# Reading a minibinder interface on a bacterial phosphatase

Target, D,D-heptose 1,7-bisphosphate phosphatase from Candidatus Rokubacteria bacterium: MSAPKRALFVDWGGTLARTRDNRTVVDAAGHPVLMPNVTATLRRERPRYDLCFIVSNQARISKGEISDAEVIGRFAWANGQLGGPFTGWRLCPHTDADACDCRKPRPGMFLELARLHGVDLSASTHVGDSEKDRDAAAAAGVGTFVWARDFFAWADAPSRE

Starting design, a 64-residue minibinder: MEIVEIKIGDKKAKVDLKELKNVIMYHSGFDQDIFIEVLSKYGFDVTFEEAIELLQKIIEKYLK

In silico complex, binder last:
């Protein structure tokens, strides 16, 4: 029977996709603009894990500012562009006022994925760009947190970008 | 409830669109292996790459 699985959990905004004012930057065709080195890094790093998931807070959904279908379309498009690294994803559509279990820094998205897919969280990695990511990983028992800038080896990108 | 016909290559099947939407978006999540299993239930045996492409088409056609 299968051994417990090692997962790579990755944030969306400011990690996989460029953001401005907490919104995904899109190109002329409406597709998300990926952060630097994402493609090359995932190609190199993905095989070190059994599973890979996007885990993202998306409060604009419950605010009515973007539909869940649009967000999921962006994830699905990025998955295709990157050669299909993602096993799946979770998004939390809630605001802080909704008192949910899934919105980072709460661990709910990680715990659900671990239960469903048989993930050994202590052997797993979460990559993110905010303290909410680090704190969610810690609360879930994810063994390694890596800052997105370190994981993707960003040379301090100019703030004007 | 809402039945649509989906074609992959030479195969086609009538699929419950509500079930498909639930697999794709329910509980704010997606699992590729569950999606492939549901497709297999409808008679579609797709590769991982075919499933990635099919998901994008379904989102565009039925969720726009």
């Amino acid at each position: 029977m299968s051994a417990p699985k090692r997962a790579l959990f990755v944030d969306w905004g400011g990690t996989l996709a460029r953001t401005r004012d907490n919104r995904t930057v899109v190109d002329a065709a409406g597709h998300p603009v990926l952060m630097p080195n994402v493609t090359a890094t995932l190609r190199r790093e993905r095989p070190r894990y059994d599973l890979c998931f996007i885990v993202s807070n998306q409060a604009r959904i419950s605010k009515g500012e973007i539909s869940d279908a649009e967000v999921i379309g962006r994830f699905a498009w990025a998955n295709g562009q990157l050669g299909g690294p993602f096993t799946g994803w979770r998004l939390c559509p809630h605001t802080d006022a909704d008192a949910c279990d899934c919105r980072k820094p709460r661990p709910g998205m990680f715990l659900e994925l671990a239960r469903l897919h048989g993930v050994d969280l202590s052997a797993s990695t979460h990559v993110g760009d905010s303290e909410k990511d680090r704190d969610a990983a810690a609360a879930a028992g994810v063994g390694t947190f890596v800052w997105a800038r370190d994981f993707f080896a960003w040379a301090d990108a100019p703030s004007r970008e | 409830m809402e039945i649509v016909e989906i074609k992959i290559g030479d195969k086609k099947a009538k699929v419950d669109l509500k079930e498909l939407k639930n697999v794709i978006m329910y509980h704010s999540g997606f699992d590729q292996d569950i999606f492939i299993e549901v497709l297999s239930k409808y008679g579609f045996d797709v590769t991982f790459e075919e499933a990635i492409e099919l998901l994008q088409k379904i989102i565009e056609k039925y969720l726009k």

The site combines a target strand, G88 to L91, with a helix face running from D68 to G80 and the loop between them. L113, L116 and H117 border it from another helix. The binder pairs its third strand with the target strand and lays its third helix against the helix face.

All structures and binding effects here come from building and evaluating computer models, not from measurement. Each trial alters the best design so far, called the baseline. Changes always name binder residues.

## 1. Q56->F

Q56, in the binder's third helix, rests against target A76 and W77. With phenylalanine there, predicted affinity falls sharply. No reliable bound arrangement emerges, perhaps because the rigid ring is too bulky for this helix face. The change is dropped.

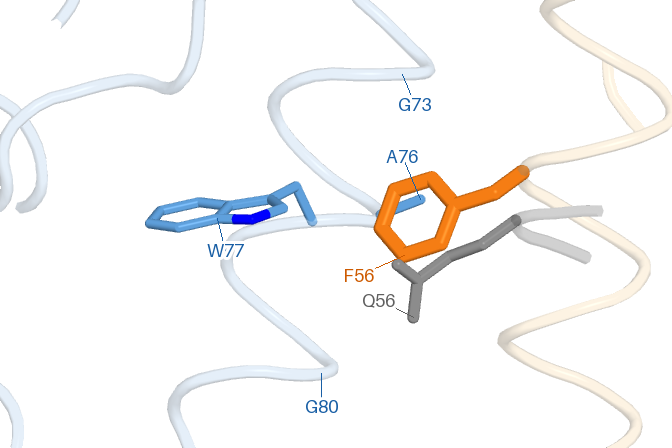
Q56->F, with the old side chain in gray, the new one in orange, and target G73, A76, W77 and G80 in blue. The close-ups each come from a single predicted structure, whose polar contacts are dashed; the discussion ignores those that don't recur across predictions.

## 2. D31->N

On the binder's third strand, D31 forms a salt bridge with target R90 and both touches and hydrogen-bonds to target H117. The change is computed to be strongly unfavorable, so D31 stays.

Asparagine keeps the H117 contacts but loses the salt bridge. Binder S28 also lets go of target L91, and binder F30 loses its bond to R90. New contacts from binder M25 and Y26 to target D68 and P93, respectively, do not compensate. The negative charge probably helps seat the whole segment.

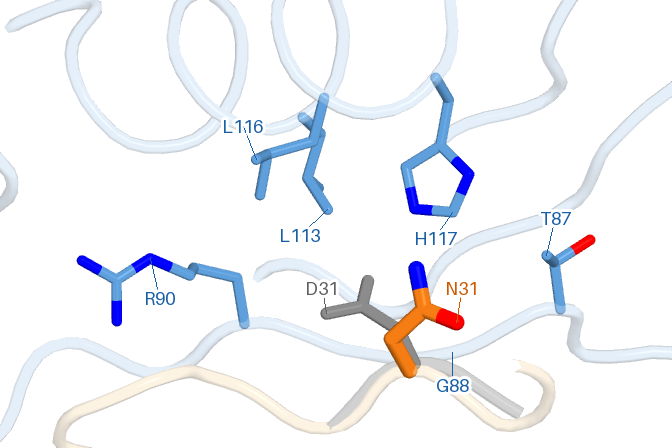
D31->N beside target R90, L113, L116 and H117.

## 3. L55->T

L55, in the third helix, lies against target A76 and W89. Threonine is expected to hurt, and the baseline stands. The shorter, more polar side chain only grazes A76, suggesting a loss of useful hydrophobic contact in this design.

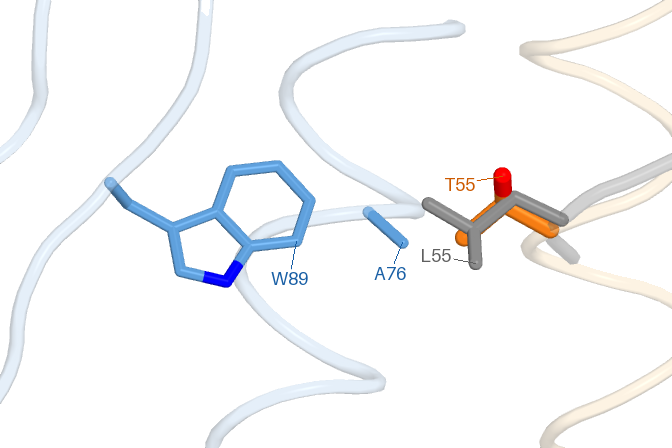
L55->T with target A76 and W89.

## 4. F30->Y

F30, on the third strand, contacts target W89, pairs with its backbone and makes a backbone hydrogen bond to target R90. Predicted affinity drops steeply, and F30 is retained. The variant cannot be placed reliably on the target. Tyrosine adds only a hydroxyl, which may find neither room nor a polar partner.

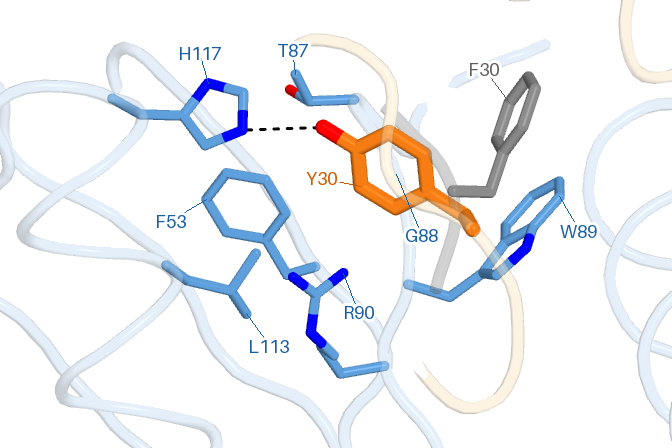
F30->Y among target F53, W89, R90, L113 and H117.

## 5. L55->N/I59->L

Along the third helix, L55 meets target A76 and W89, while I59 meets target I72 and G73. The pair is expected to hurt badly and is discarded. The model yields no dependable complex. A polar amide on a hydrophobic patch is a plausible cause, but the altered branching at position 59 could also contribute.

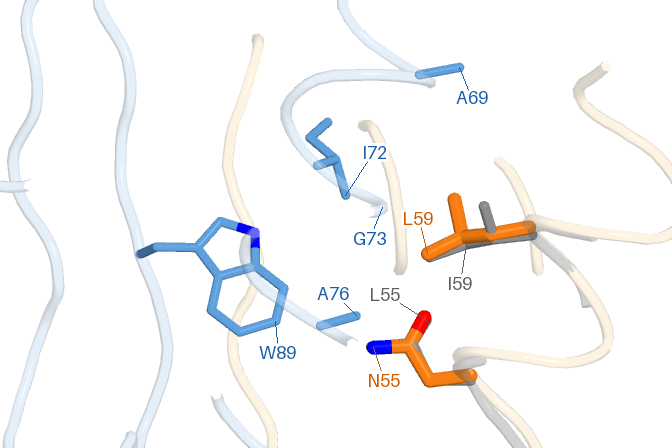
L55->N/I59->L facing target I72, G73, A76 and W89.

## 6. F48->W

F48, also in the third helix, touches G84 in the target loop. Predicted affinity rises, and W48 joins the baseline. Tryptophan hydrogen-bonds to the G84 backbone and leans on target T87. Its indole offers an NH donor that phenylalanine lacks, along with a broader surface, and both likely suit this loop.

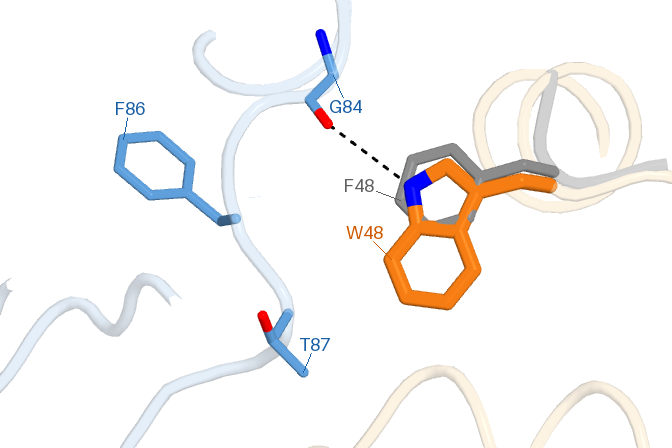
F48->W near target G84, F86 and T87.

## 7. Q32->M

Q32, in the binder's second helix, shares a backbone hydrogen bond with target T87. Methionine is computed to be favorable and is carried forward. The same bond persists and no new contact appears, so the contacts do not explain the gain.

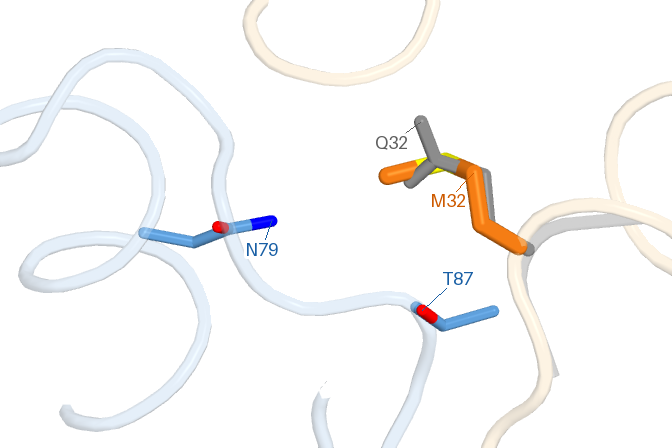
Q32->M beside target N79 and T87.

## 8. L55->M

Methionine replaces the binder leucine that sits against target A76 and W89. Predicted affinity falls, so L55 remains. Methionine reaches both partners, and binder M32 now rests on target T87, leaving no obvious loss of contact. One possibility is that the more flexible side chain costs more to hold still.

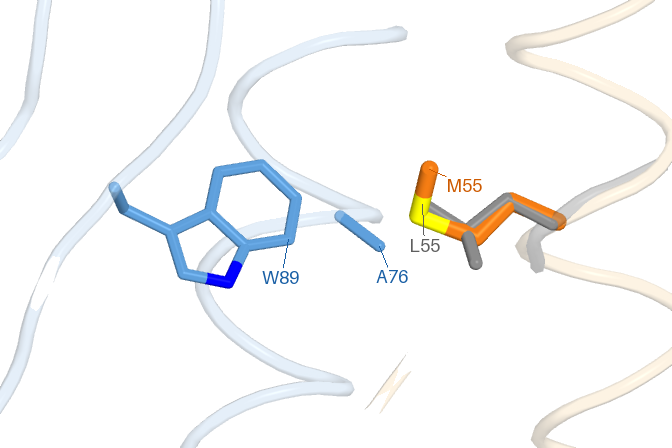
L55->M with target A76 and W89.

## 9. G29->P

G29, on the third strand, only brushes target W89 and R90. Proline is computed to be highly unfavorable and is not kept.

It touches target R90, E112, L113 and L116, but binder S28 loses its backbone bond and packing with target L91, and binder F30 loses its bond to R90. Proline restricts backbone angles and lacks an amide hydrogen, so it probably distorts the strand pairing.

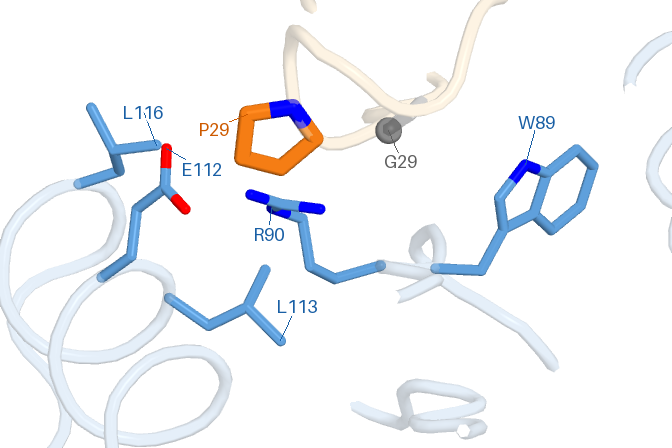
G29->P near target W89, R90, E112, L113 and L116.

## 10. S28->H/I52->V

S28, in the loop before the third strand, touches target L91 and bonds to its backbone. I52, in the third helix, contacts target G84. Together the changes are expected to help, and both enter the baseline.

Histidine preserves the L91 contacts and extends to target D68 and P93, while valine only skims target N79, G80 and G84. Either the added surface or the reduced bulk could be responsible.

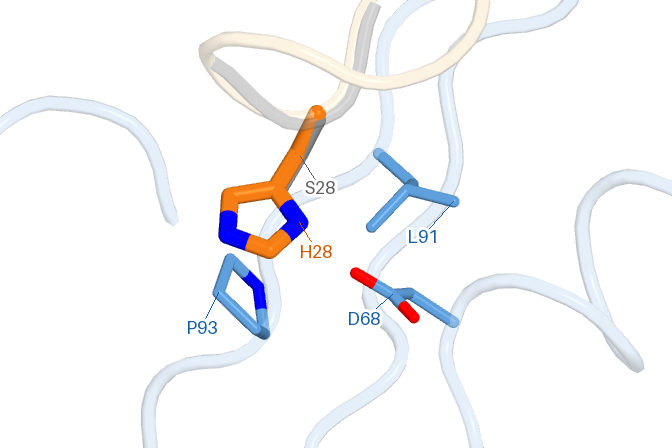
S28->H with target D68, L91 and P93.

## 11. H28->I/K64->R

H28 contacts target D68, L91 and P93. K64, the binder's last residue, lies against target E70 and forms a salt bridge with it. Predicted affinity falls a long way, and neither change is adopted.

Isoleucine keeps the L91 and P93 contacts but loses D68. Arginine, although still positive, loses the salt bridge and only lightly meets target A69, E70 and G73. Either loss may matter.

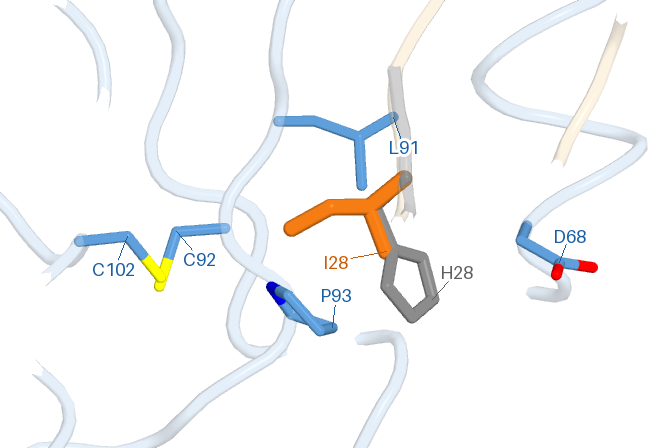
H28->I near target D68, L91, C92, P93 and C102.

## 12. Q56->V

Valine replaces the binder glutamine lying against target A76 and W77. Predicted affinity is about level, and the baseline keeps Q56. Valine touches only A76, so the W77 contact appears dispensable. Alongside trial 1, this suggests that a smaller side chain fits more easily than an aromatic ring.

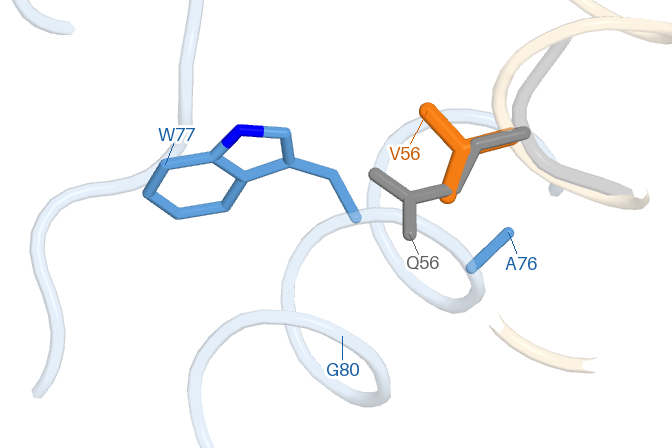
Q56->V facing target A76, W77 and G80.

## 13. F30->N/I59->V

F30 engages W89 and R90 on the target strand, and I59 covers I72 and G73 on the target helix. The combination is computed to be very unfavorable and is set aside. No trustworthy binding geometry is found. Both changes remove hydrophobic surface, a likely cause, though their shares cannot be separated.

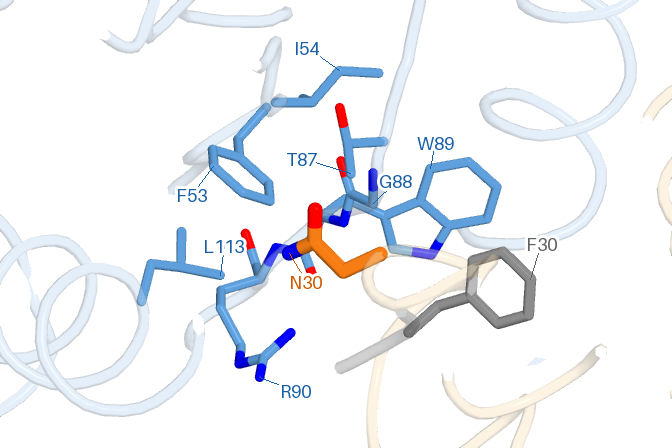
F30->N, laid onto the earlier design's pose, among target F53, I54, W89, R90 and L113.

## 14. V4->I/H28->G

V4, in the first strand, has no lasting contact with the target, whereas H28 touches target D68, L91 and P93. The pair is computed to be roughly neutral, leaving the baseline in place.

I4 likewise makes no steady contact, and G28 retains only the backbone bond to L91. Unless I4 hides a loss, the histidine ring contributes little, which cautions against crediting it alone for trial 10.

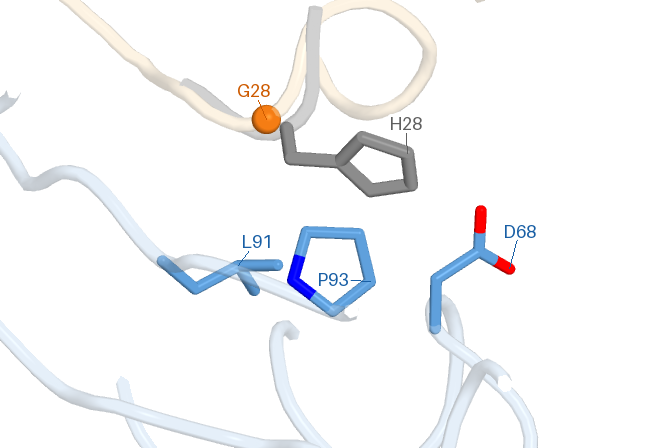
H28->G with target D68, L91 and P93.

## 15. M25->W/Q56->L

M25, in the first helix, sits on target A69 and I72, and Q56 on target A76 and W77. These changes are expected to hurt and are dropped.

Tryptophan keeps I72 and trades A69 for packing and a hydrogen bond with target D68. Leucine keeps both of glutamine's partners. The contacts do not show which change is at fault, but a new hydrogen bond evidently guarantees no gain.

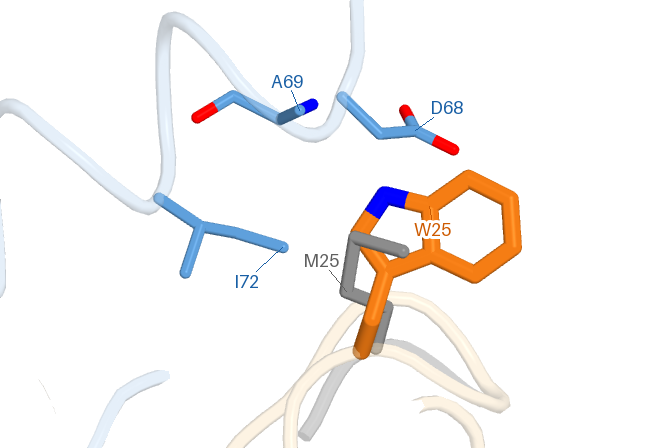
M25->W beside target D68, A69 and I72.

## 16. L55->T

The change from trial 3 returns on the current baseline, where L55 still touches target A76 and W89. Predicted affinity hardly moves, and L55 stays.

Threonine now contacts W89, while binder H28 gains a hydrogen bond to target D68 and binder V52 settles against target N79. These additions may offset the smaller side chain. The effect of a change can depend on the design around it.

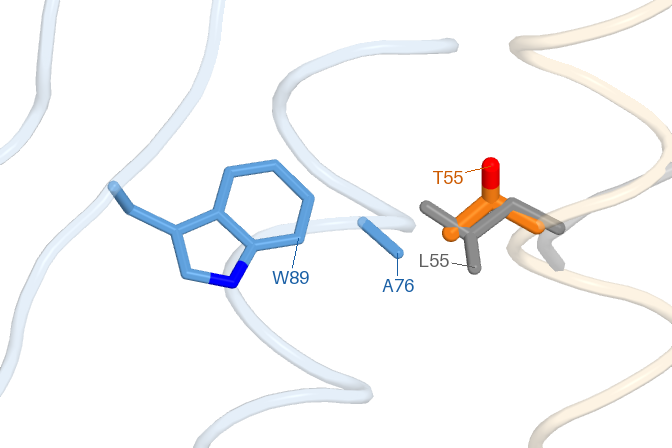
L55->T next to target A76 and W89.

## What this target wants

The best design overall: MEIVEIKIGDKKAKVDLKELKNVIMYHHGFDMDIFIEVLSKYGFDVTWEEAVELLQKIIEKYLK

It carries S28->H/Q32->M/F48->W/I52->V. Its predicted affinity is far above that of the starting design, and its interface is modelled with confidence.

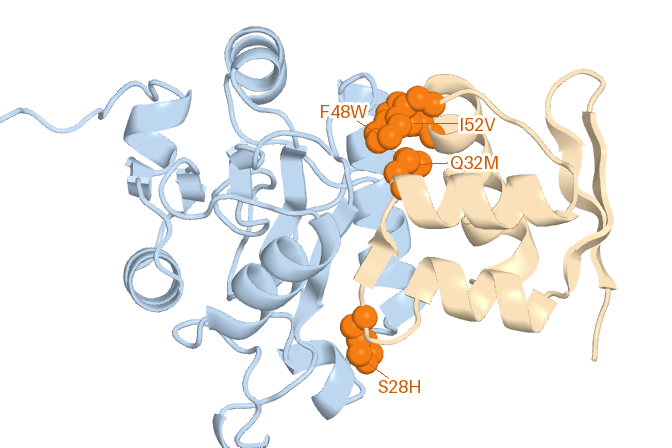
The final complex, with the target in pale blue, the binder in pale orange, and side chains that differ from the start as orange spheres.

The predictions favor a binder whose positions 28, 30 and 32 pair backbone to backbone with target L91, W89 and T87. Within that segment they prefer glycine at 29, phenylalanine at 30 against target W89, and a negative charge at 31 for target R90. Methionine is preferred to glutamine at 32 for unclear reasons. At 28, the backbone bond seems more important than the side chain.

In the binder's third helix, the predictions favor tryptophan at 48, where it can bond to the target loop, and leucine at 55, although threonine matches it in the later design. Position 56 accepts glutamine or valine. H28 and V52 are supported only as a pair. Hydrophobic M25 and I59, and K64 with its salt bridge to target E70, are reasonable to keep, though none is tested alone.

The predictions argue against proline at 29, tyrosine at 30, loss of the charge at 31, methionine at 55 and phenylalanine at 56. Above all, they disfavor gaining extra contacts at the expense of the strand pairing.